The target, a bacterial PaaI family thioesterase: MRLLYLGDGEASFEAFPSRKFYNPQQRTHGGYAAALLDSAMGCAIFSRLGKESNFGTIELKVNFVRGIFAETGRLTCTGKVIHFGRRIQTAEARIIDAAGKLYAHGSGTFMVYNE

The starting antibody Fv: VH: EVQLVESGGGLIQPGGSLRLSCVVSGFTIRKYLMSWIRQAPGKGLEWVSVIISKNLSLYADSVKGRFTISRDSSQNTLYLQMNSLRAEDTAVYYCARLVGEPAAWGQGTLVTVSS VL: DIQMTQSPSPLSASVGDRVTITCQASQDIEPFLNWYQQKPGKAPKLLIHDASNLKAGVPSRFSGSGSGTDFTFTISSLQPEDIATYYCQQDQIVSFTFGGGTKVEIK

Co-folded model of the target and the binder:
């Protein structure tokens, strides 16, 4: 996964799926899409927190829309902050291909840890 | 048309300071990761710094604490402030966009650090 | 930081030879490796992005392959205009490190 853009509550990543992320049914594991979405959302939140911030995911919901295969090719995952509180943040993200087809989307809740 | 034009290079004594500028046209620098890369005479390419967001920049270990990357989005200009210059900082300095779109490089500006 | 180890360096070959340059990353970088050509006095020129994707306008004699840690760049038939230094560069981690370069010369 490669960073494309980071700033002002938004992050975008590029990814190329591969067979090493397949489940037994010969498609990418649901965890693959979840990891991309979580990373994009987390980085979007990080863009407003800045360096030396400590935070983590406490909830992640994923909607799987289309199967992802090695042959799917280049995917873009974009995360955006929905709510940016002092302690609690929420974000949403989506995975699309170059043609604009939606593969997955989701939302998450994050928490800044004191000290 | 994409253009990146570096300036501000020259001859400076060890311990001195210089500020490099890179004026960009054809794209908005705030929307991309922008980098400085250098090349000492007869040597290879060395990544120096990247500005990721307003509050996040990374540096090669060889320049940490001495160099500062910044940008002025209103002038679409990237900067490299170089302090405490050393002989080993002698190089051609390139400004570049390395991800998000096809790579784009300036033609470079020469910095010579010599007594 | 990701170290990029490039070999051979330098390389001498005859016109028409098949030239192979290898690049090894210190960790898995998936396909996020680029190949650049640089001629004296000029900025580097991107030839191949994402290990194997030829940039538009680049001659088809140039190719790349690999994923993970081991990558290969090939010129199928060396031409006089291919005399240059070639660099691999990773862009998975935002420190964008380069290989040491391979100067290709005609013997």
């Amino acid at each position: 996964m490669r960073l494309l853009y980071l700033g002002d509550g938004e992050a975008s990543f590029e990814a190329f799926p591969s067979r090493k992320f397949y489940n037994p049914q010969q498609r990418t594991h649901g965890g693959y899409a979840a990891a991309l979405l979580d990373s994009a959302m987390g980085c979007a939140i990080f863009s407003r927190l800045g360096k030396e911030s400590n935070f983590g995911t406490i909830e992640l919901k994923v909607n799987f829309v289309r199967g992802i295969f090695a042959e799917t090719g280049r995917l873009t995952c974009t995360g955006k902050v929905i709510h940016f509180g002092r302690r609690i943040q929420t974000a949403e993200a989506r995975i699309i291909d170059a043609a604009g087809k939606l593969y997955a989307h989701g939302s998450g809740t994050f928490m800044v840890y004191n000290e | 048309e994409v253009q990146l034009v570096e300036s501000g290079g020259g001859l400076i004594q060890p311990g001195g300071s210089l500020r490099l500028s890179c004026v960009v046209s054809g794209f908005t620098i705030r929307k991309y990761l922008m980098s400085w890369i250098r090349q000492a005479p007869g040597k290879g390419l060395e990544w120096v710094s990247v500005i990721i967001s307003k509050n996040l920049s990374l540096y090669a270990d060889s320049v940490k604490g001495r160099f500062t990357i910044s940008r002025d989005s209103s002038q679409n200009t990237l900067y490299l402030q170089m302090n405490s210059l050393r002989a080993e900082d002698t190089a051609v300095y390139y400004c570049a966009r390395l991800v998000g779109e096809p790579a784009a490089w300036g033609q470079g500006t020469l910095v010579t650090v010599s007594s | 930081d990701i170290q990029m180890t490039q070999s051979p360096s330098p390389l001498s070959a005859s016109v028409g030879d098949r030239v192979t340059i290898t690049c090894q990353a210190s960790q898995d970088i998936e396909p996020f490796l680029n190949w650049y050509q640089q001629k004296p006095g000029k900025a580097p020129k991107l030839l191949i992005h994402d290990a194997s994707n030829l940039k538009a306008g680049v001659p088809s004699r140039f190719s790349g392959s690999g994923s993970g840690t081991d990558f290969t760049f090939t010129i199928s038939s060396l031409q006089p205009e291919d005399i240059a230094t070639y660099y691999c560069q990773q862009d998975q981690i935002v420190s964008f490190t380069f290989g040491g370069g391979t100067k290709v010369e005609i013997k």

The site covered the target's N-terminal strand, including R2, L3 and L6, along with nearby F16 and K20 and the helix carrying F46. In the starting design, light-chain D50 and D91 formed salt bridges with target R2, while light-chain P31 and F32 lay against target F16. Heavy-chain L33, I52 and L56 met target L3, L6 and F46, respectively.

All structures and binding outcomes here came from a model, and none was measured. Numbering runs sequentially along each chain. Each round was built on and compared with the baseline, meaning the best design up to that point.

## Round 1

The light-chain F32D variant was predicted to bind far more weakly than the baseline. The phenylalanine had rested against target M1, R2 and F16, and with aspartate the complex could not be placed reliably. A short, charged side chain probably could not replace that broad aromatic surface.

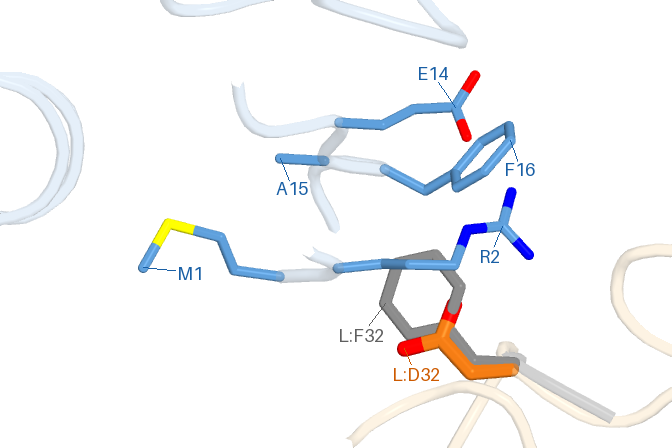
Light-chain F32D laid onto the baseline pose near target M1, R2 and F16, with the old side chain gray, the new one orange and target residues blue. Each close-up shows one of several predicted models, with close polar atoms joined by dashes; the text follows the consensus of the predictions, so the two can differ.

## Round 2

Heavy-chain I52V with light-chain E30F sharply reduced predicted target engagement. The valine still reached target L6. The phenylalanine traded glutamate's hydrogen bond to the target M1 backbone for packing against target F21, while light-chain Q92 picked up a bond to that backbone. These modest exchanges did not readily explain so large a drop.

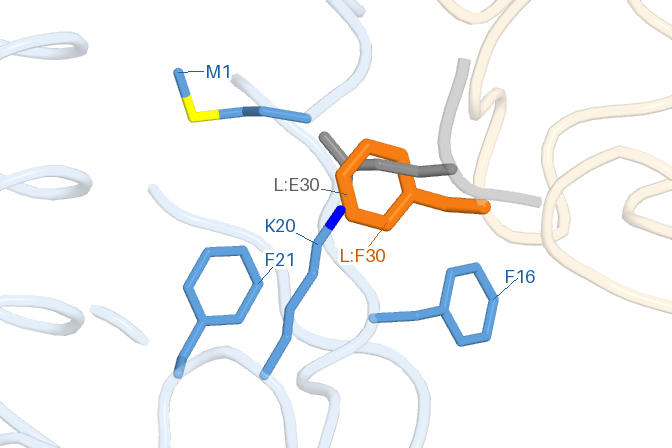
Light-chain E30F with target M1, F16, K20 and F21.

## Round 3

With heavy-chain I52Y and light-chain F32W, the modelled interaction was badly undermined. The isoleucine had contacted target L6, and the phenylalanine target M1, R2 and F16, but the variant had no dependable binding geometry. Both replacements were bulkier, so crowding at either position was plausible.

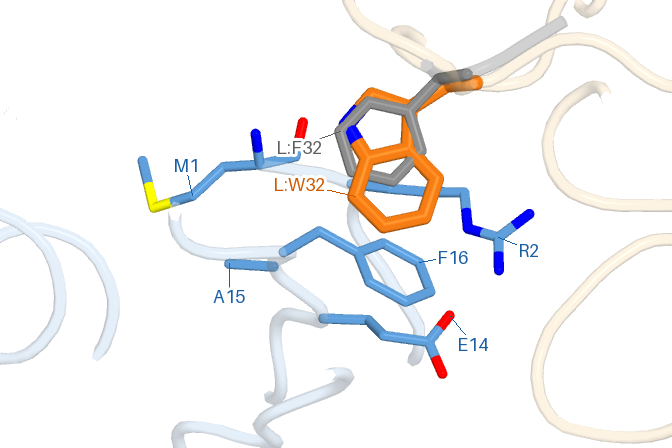
Light-chain F32W beside target M1, R2 and F16.

## Round 4

The variant carrying heavy-chain V99M and light-chain D50Q was expected to bind much more weakly than the baseline. The valine had only grazed target R2 and L3, whereas the aspartate had paired with R2 and leaned on target F16. Losing that charge was a likely contributor, although the substitutions came together and the new contacts were uncertain.

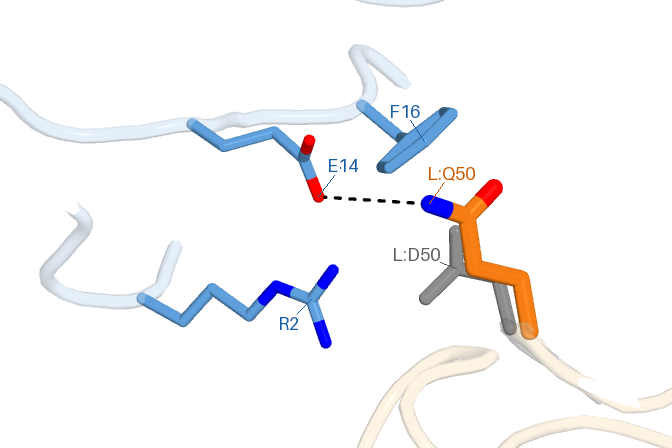
Light-chain D50Q with target R2, E14 and F16.

## Round 5

Light-chain F32E greatly reduced computed engagement, and no trustworthy pose emerged. Glutamate offered more reach than aspartate, yet any attraction to target R2 apparently could not make up for the ring's packing against target M1, R2 and F16.

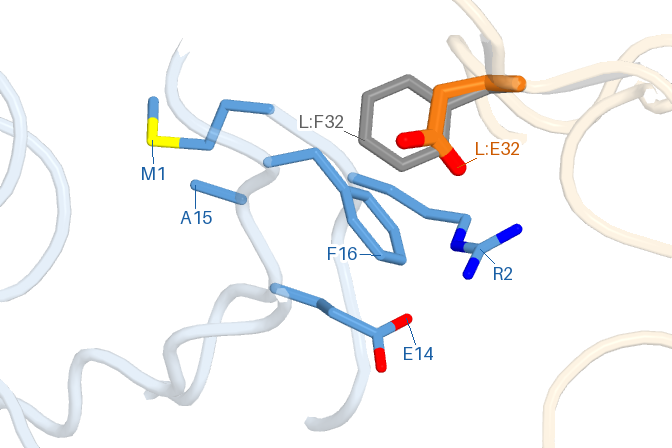
Light-chain F32E laid onto the baseline pose near target M1, R2 and F16.

## Round 6

Heavy-chain G100D severely weakened the predicted interaction. The glycine, in CDR-H3, had just brushed target L4, and the variant's placement was unresolved. Perhaps there was no room for a charged side chain, or the loop needed glycine's backbone freedom.

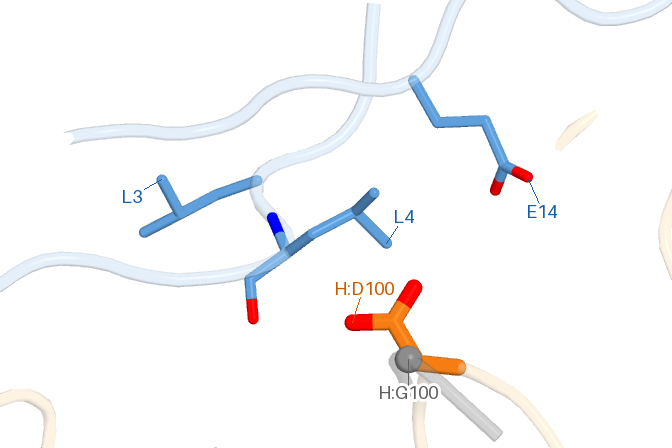
Heavy-chain G100D laid onto the baseline pose near target L3, L4 and E14.

## Round 7

The heavy-chain S53E and L56F variant was predicted to bind more weakly than the baseline. The serine had skimmed target L6, and the glutamate approached target L6, G7, D8, F46 and S47 without settling against any. The phenylalanine kept leucine's contact with F46. An acid may have been poorly suited to a partly hydrophobic patch beside D8, but its effect was not isolated.

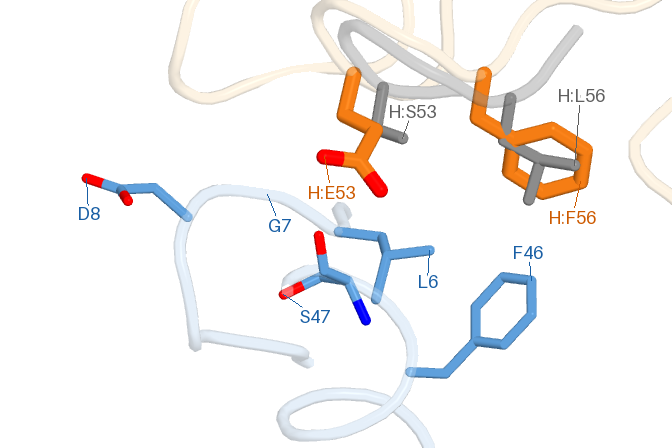
Heavy-chain S53E and L56F with target L6, G7, D8, F46 and S47.

## Round 8

Modelled engagement fell with heavy-chain K31V. The valine packed against target Y5, which the lysine had hardly reached, so packing did not explain the loss. The positive charge may have been useful near the target's acidic D8 and E10.

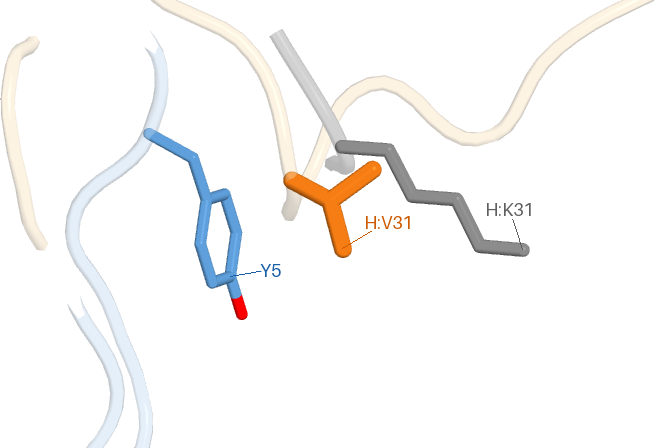
Heavy-chain K31V beside target Y5.

## Round 9

Light-chain Q92Y and V94I together strongly undermined the computed interaction. Tyrosine, like glutamine, made only glancing contact with target M1 and R2. Isoleucine loosened the hold valine had on target L3, while heavy-chain K31 gained packing against target Y5. The extra bulk brought no closer fit, though the size of the penalty remained unexplained.

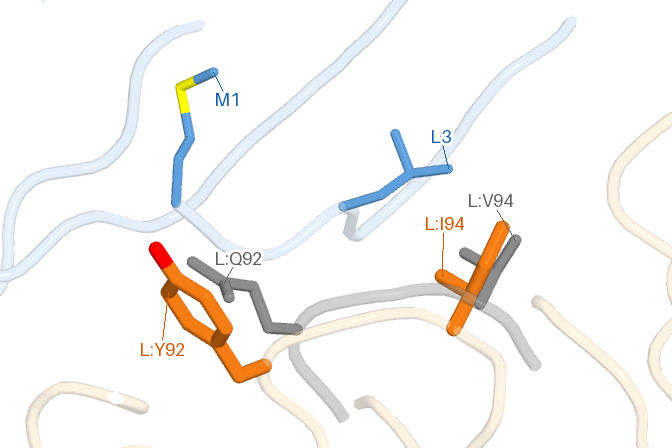
Light-chain Q92Y and V94I with target M1 and L3.

## Round 10

The light-chain F32P and D50P variant was expected to show far weaker binding than the baseline. It gave no reliable complex. The substitutions removed both the ring against target M1, R2 and F16 and an acid paired with R2, and the prolines may also have distorted their loops.

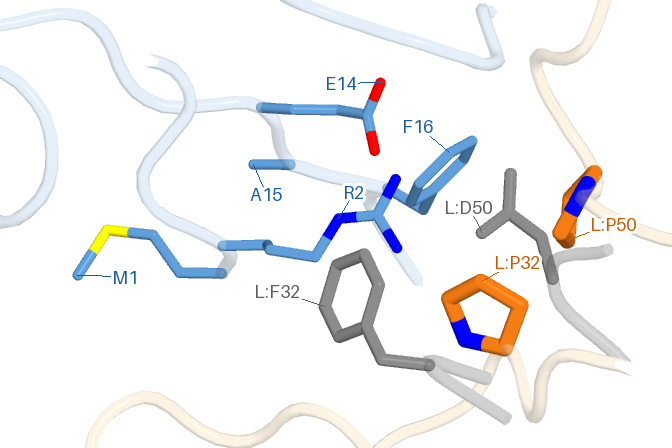
Light-chain F32P and D50P near target M1, R2 and F16.

## Round 11

Heavy-chain P102Q improved predicted engagement, and this variant replaced the starting design as the baseline. Neither residue made a lasting contact with the target, so the contacts offered no explanation. Releasing proline's backbone constraint may have let CDR-H3 sit more comfortably.

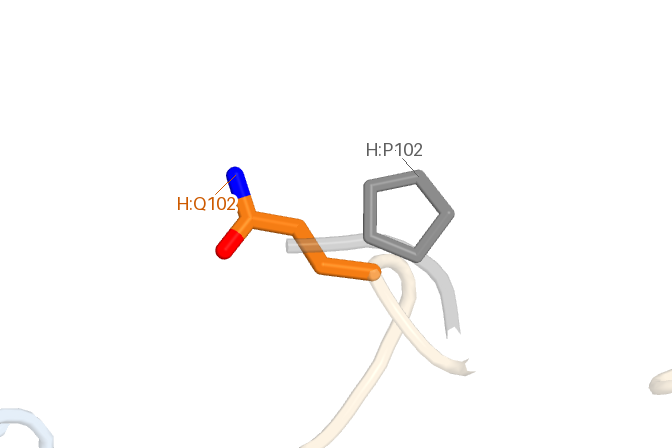
Heavy-chain P102Q, with no target residue close enough to be drawn.

## Round 12

With heavy-chain Y32L and S53I, the modelled interaction was reinforced, and both were carried forward. The leucine lightly touched target L4 and Y5, where tyrosine had grazed L4. The isoleucine nestled against target L6, F46 and S47, whereas serine had only skirted L6 and G7.

Nearby, heavy-chain R30 gained a salt bridge with target D8, and heavy-chain K31 gained a backbone-to-backbone hydrogen bond with target L6 and packing against G7. Heavy-chain I52 lost its packing on target L6, as did light-chain V94 on target L3. Filling the hydrophobic space between strand and helix plausibly helped, but the gain belonged to the pair.

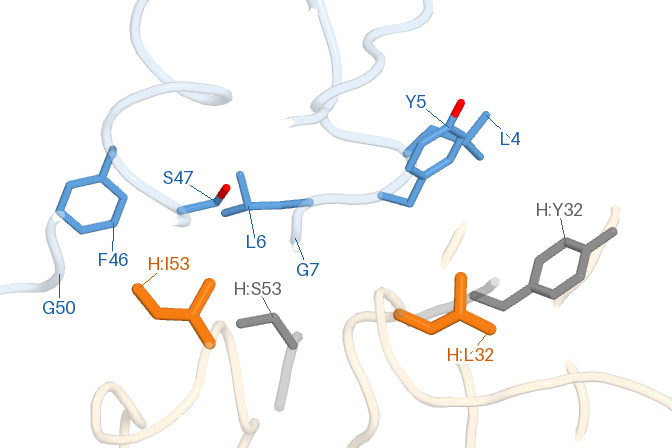
Heavy-chain Y32L and S53I with target L4, Y5, L6, F46 and S47.

## Round 13

The variant with heavy-chain L33A and light-chain D50L was predicted to bind far more weakly than the baseline. Alanine gave up the packing against target L3. The new leucine stayed against target F16 but could not keep aspartate's salt bridge with target R2. Either loss could have mattered, and the latter echoed round 4.

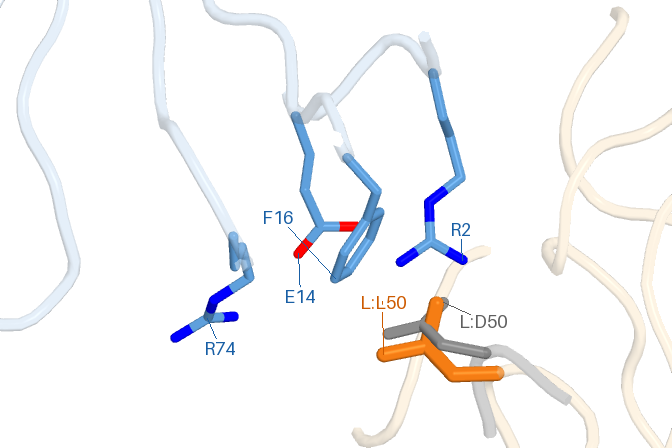
Light-chain D50L with target R2, E14, F16 and R74.

## Round 14

Heavy-chain L56E left computed engagement comparable to the baseline and was not kept. The leucine by then contacted target F46 and K51. Glutamate preserved both and added packing against target G50 and a hydrogen bond to the K51 backbone, while heavy-chain I52 regained target L6. The cost of partly shielding a charge from water may have offset those gains.

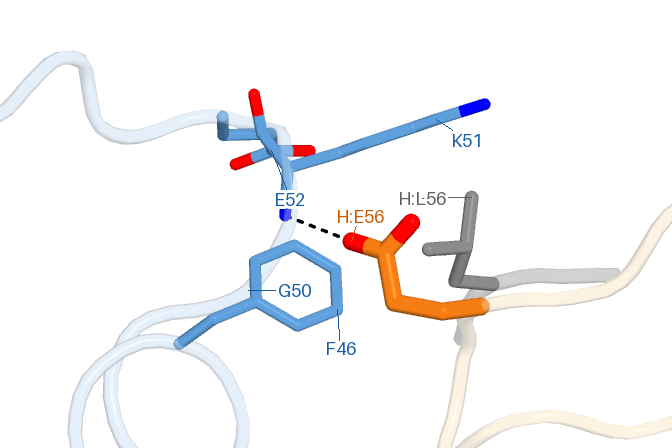
Heavy-chain L56E with target F46, G50, K51 and E52.

## Round 15

Heavy-chain I52W badly undermined the predicted interaction. Tryptophan pressed against target L3 and L6, where isoleucine had only brushed L6, and light-chain D50 ended up near the like-charged target E14. The large ring may have shifted the fit across the interface, outweighing its added contact.

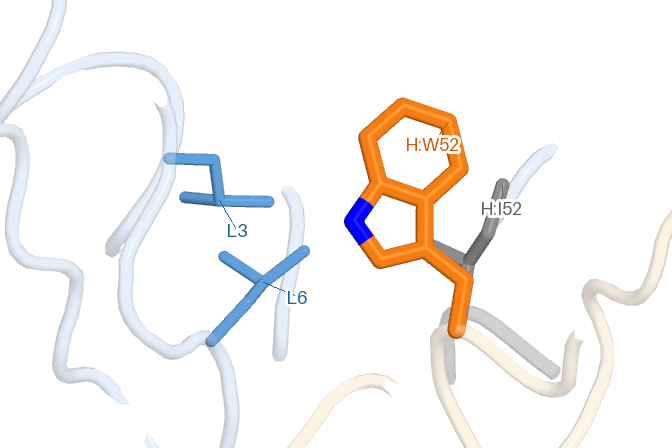
Heavy-chain I52W beside target L3 and L6.

## Round 16

The light-chain D91E variant was expected to bind more weakly than the baseline. Glutamate kept both the packing and the salt bridge with target R2, but other contacts moved. Heavy-chain R97 and light-chain I93 gained hydrogen bonds to the backbones of target L4 and M1, respectively. Meanwhile, heavy-chain I53 lost target S47, and light-chain Q92 lost a bond it had by then formed to the M1 backbone. The longer acid probably nudged the complex into a poorer fit.

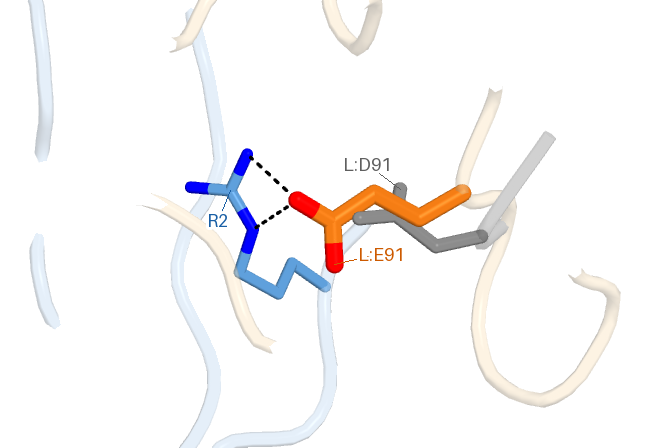
Light-chain D91E beside target R2.

## Round 17

Heavy-chain L56V with light-chain V94L improved modelled engagement, and both entered the baseline. The new valine retained contact with target F46 and K51, while light-chain position 94 had no steady target contact before or after. Heavy-chain I52 and V99 gained packing against target L6 and L4, respectively, although light-chain D50 came close to target E14. The benefit appeared indirect and could not be assigned to either substitution.

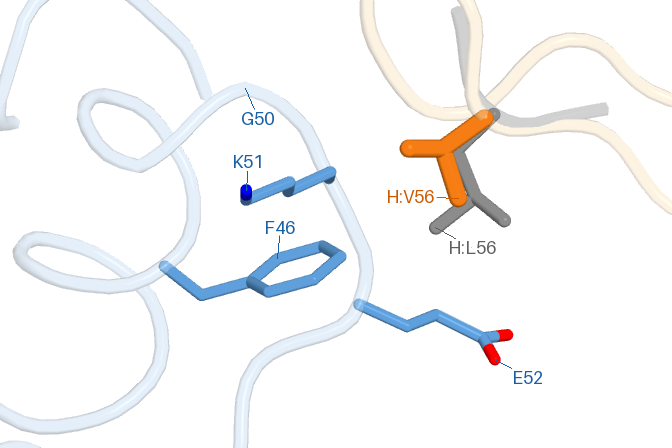
Heavy-chain L56V with target F46, G50, K51 and E52.

## Round 18

Light-chain F32D, repeated on this baseline, severely weakened the predicted interaction. Aspartate kept contact with target R2 but lost the ring's packing against target M1 and F16. Heavy-chain I52 and V99 also lost their packing on target L6 and L4, and light-chain Q92 its bond to the M1 backbone. This suggested that the ring helped seat both chains.

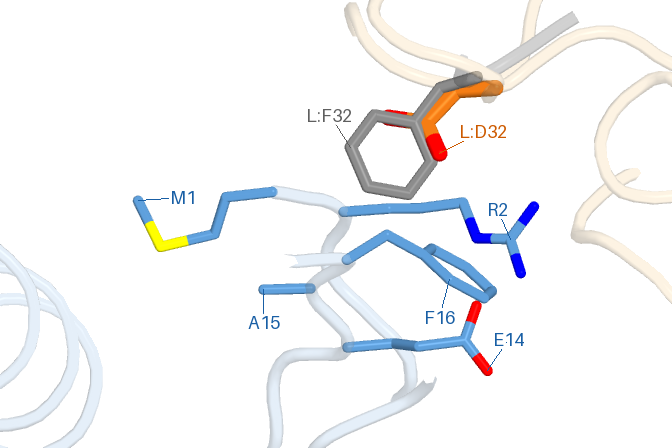
Light-chain F32D near target M1, R2 and F16.

## The resulting design

The best design overall came from round 17: VH: EVQLVESGGGLIQPGGSLRLSCVVSGFTIRKLLMSWIRQAPGKGLEWVSVIIIKNVSLYADSVKGRFTISRDSSQNTLYLQMNSLRAEDTAVYYCARLVGEQAAWGQGTLVTVSS VL: DIQMTQSPSPLSASVGDRVTITCQASQDIEPFLNWYQQKPGKAPKLLIHDASNLKAGVPSRFSGSGSGTDFTFTISSLQPEDIATYYCQQDQILSFTFGGGTKVEIK

It carried heavy-chain Y32L, S53I, L56V and P102Q plus light-chain V94L. It was predicted to bind far better than the start, with a confidently modelled interface.

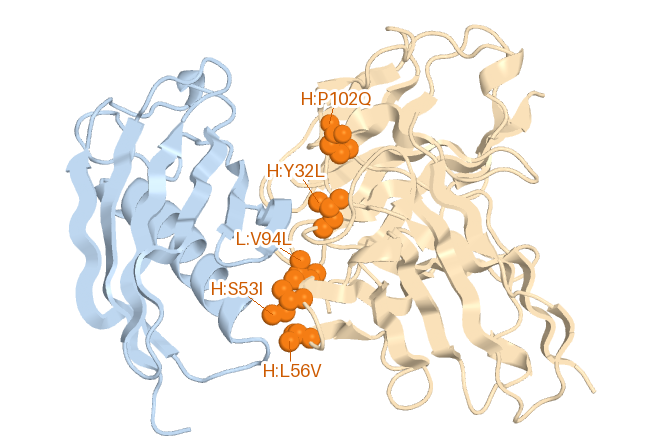
The whole final complex, with the target pale blue, the binder pale orange and side chains that differ from the start as orange spheres.

On the light chain, the predictions favored phenylalanine at 32, against target M1, R2 and F16, and aspartates at 50 and 91, paired with R2. Around these, light-chain P31 lay against target F16, light-chain D28 paired with target K20, and light-chain E30 and Q92 bonded to the M1 backbone.

On the heavy chain, they favored medium-sized aliphatic side chains: L33 against target L3, I52 and I53 against target L6, V99 against target R2 and L4, and I53 and V56 against target F46. Heavy-chain position 56 also tolerated glutamate. Basic heavy-chain R30 and K31 suited the acidic patch, ending in salt bridges with target D8 and E10, and glutamine was preferred to proline at heavy-chain 102 despite making no steady contact.

The predictions argued against acids at light-chain 32 or heavy-chain 100, a longer acid at light-chain 91, tryptophan at heavy-chain 52 and valine at heavy-chain 31. Removing the charge from light-chain D50 also looked risky, though it was only tried alongside other substitutions.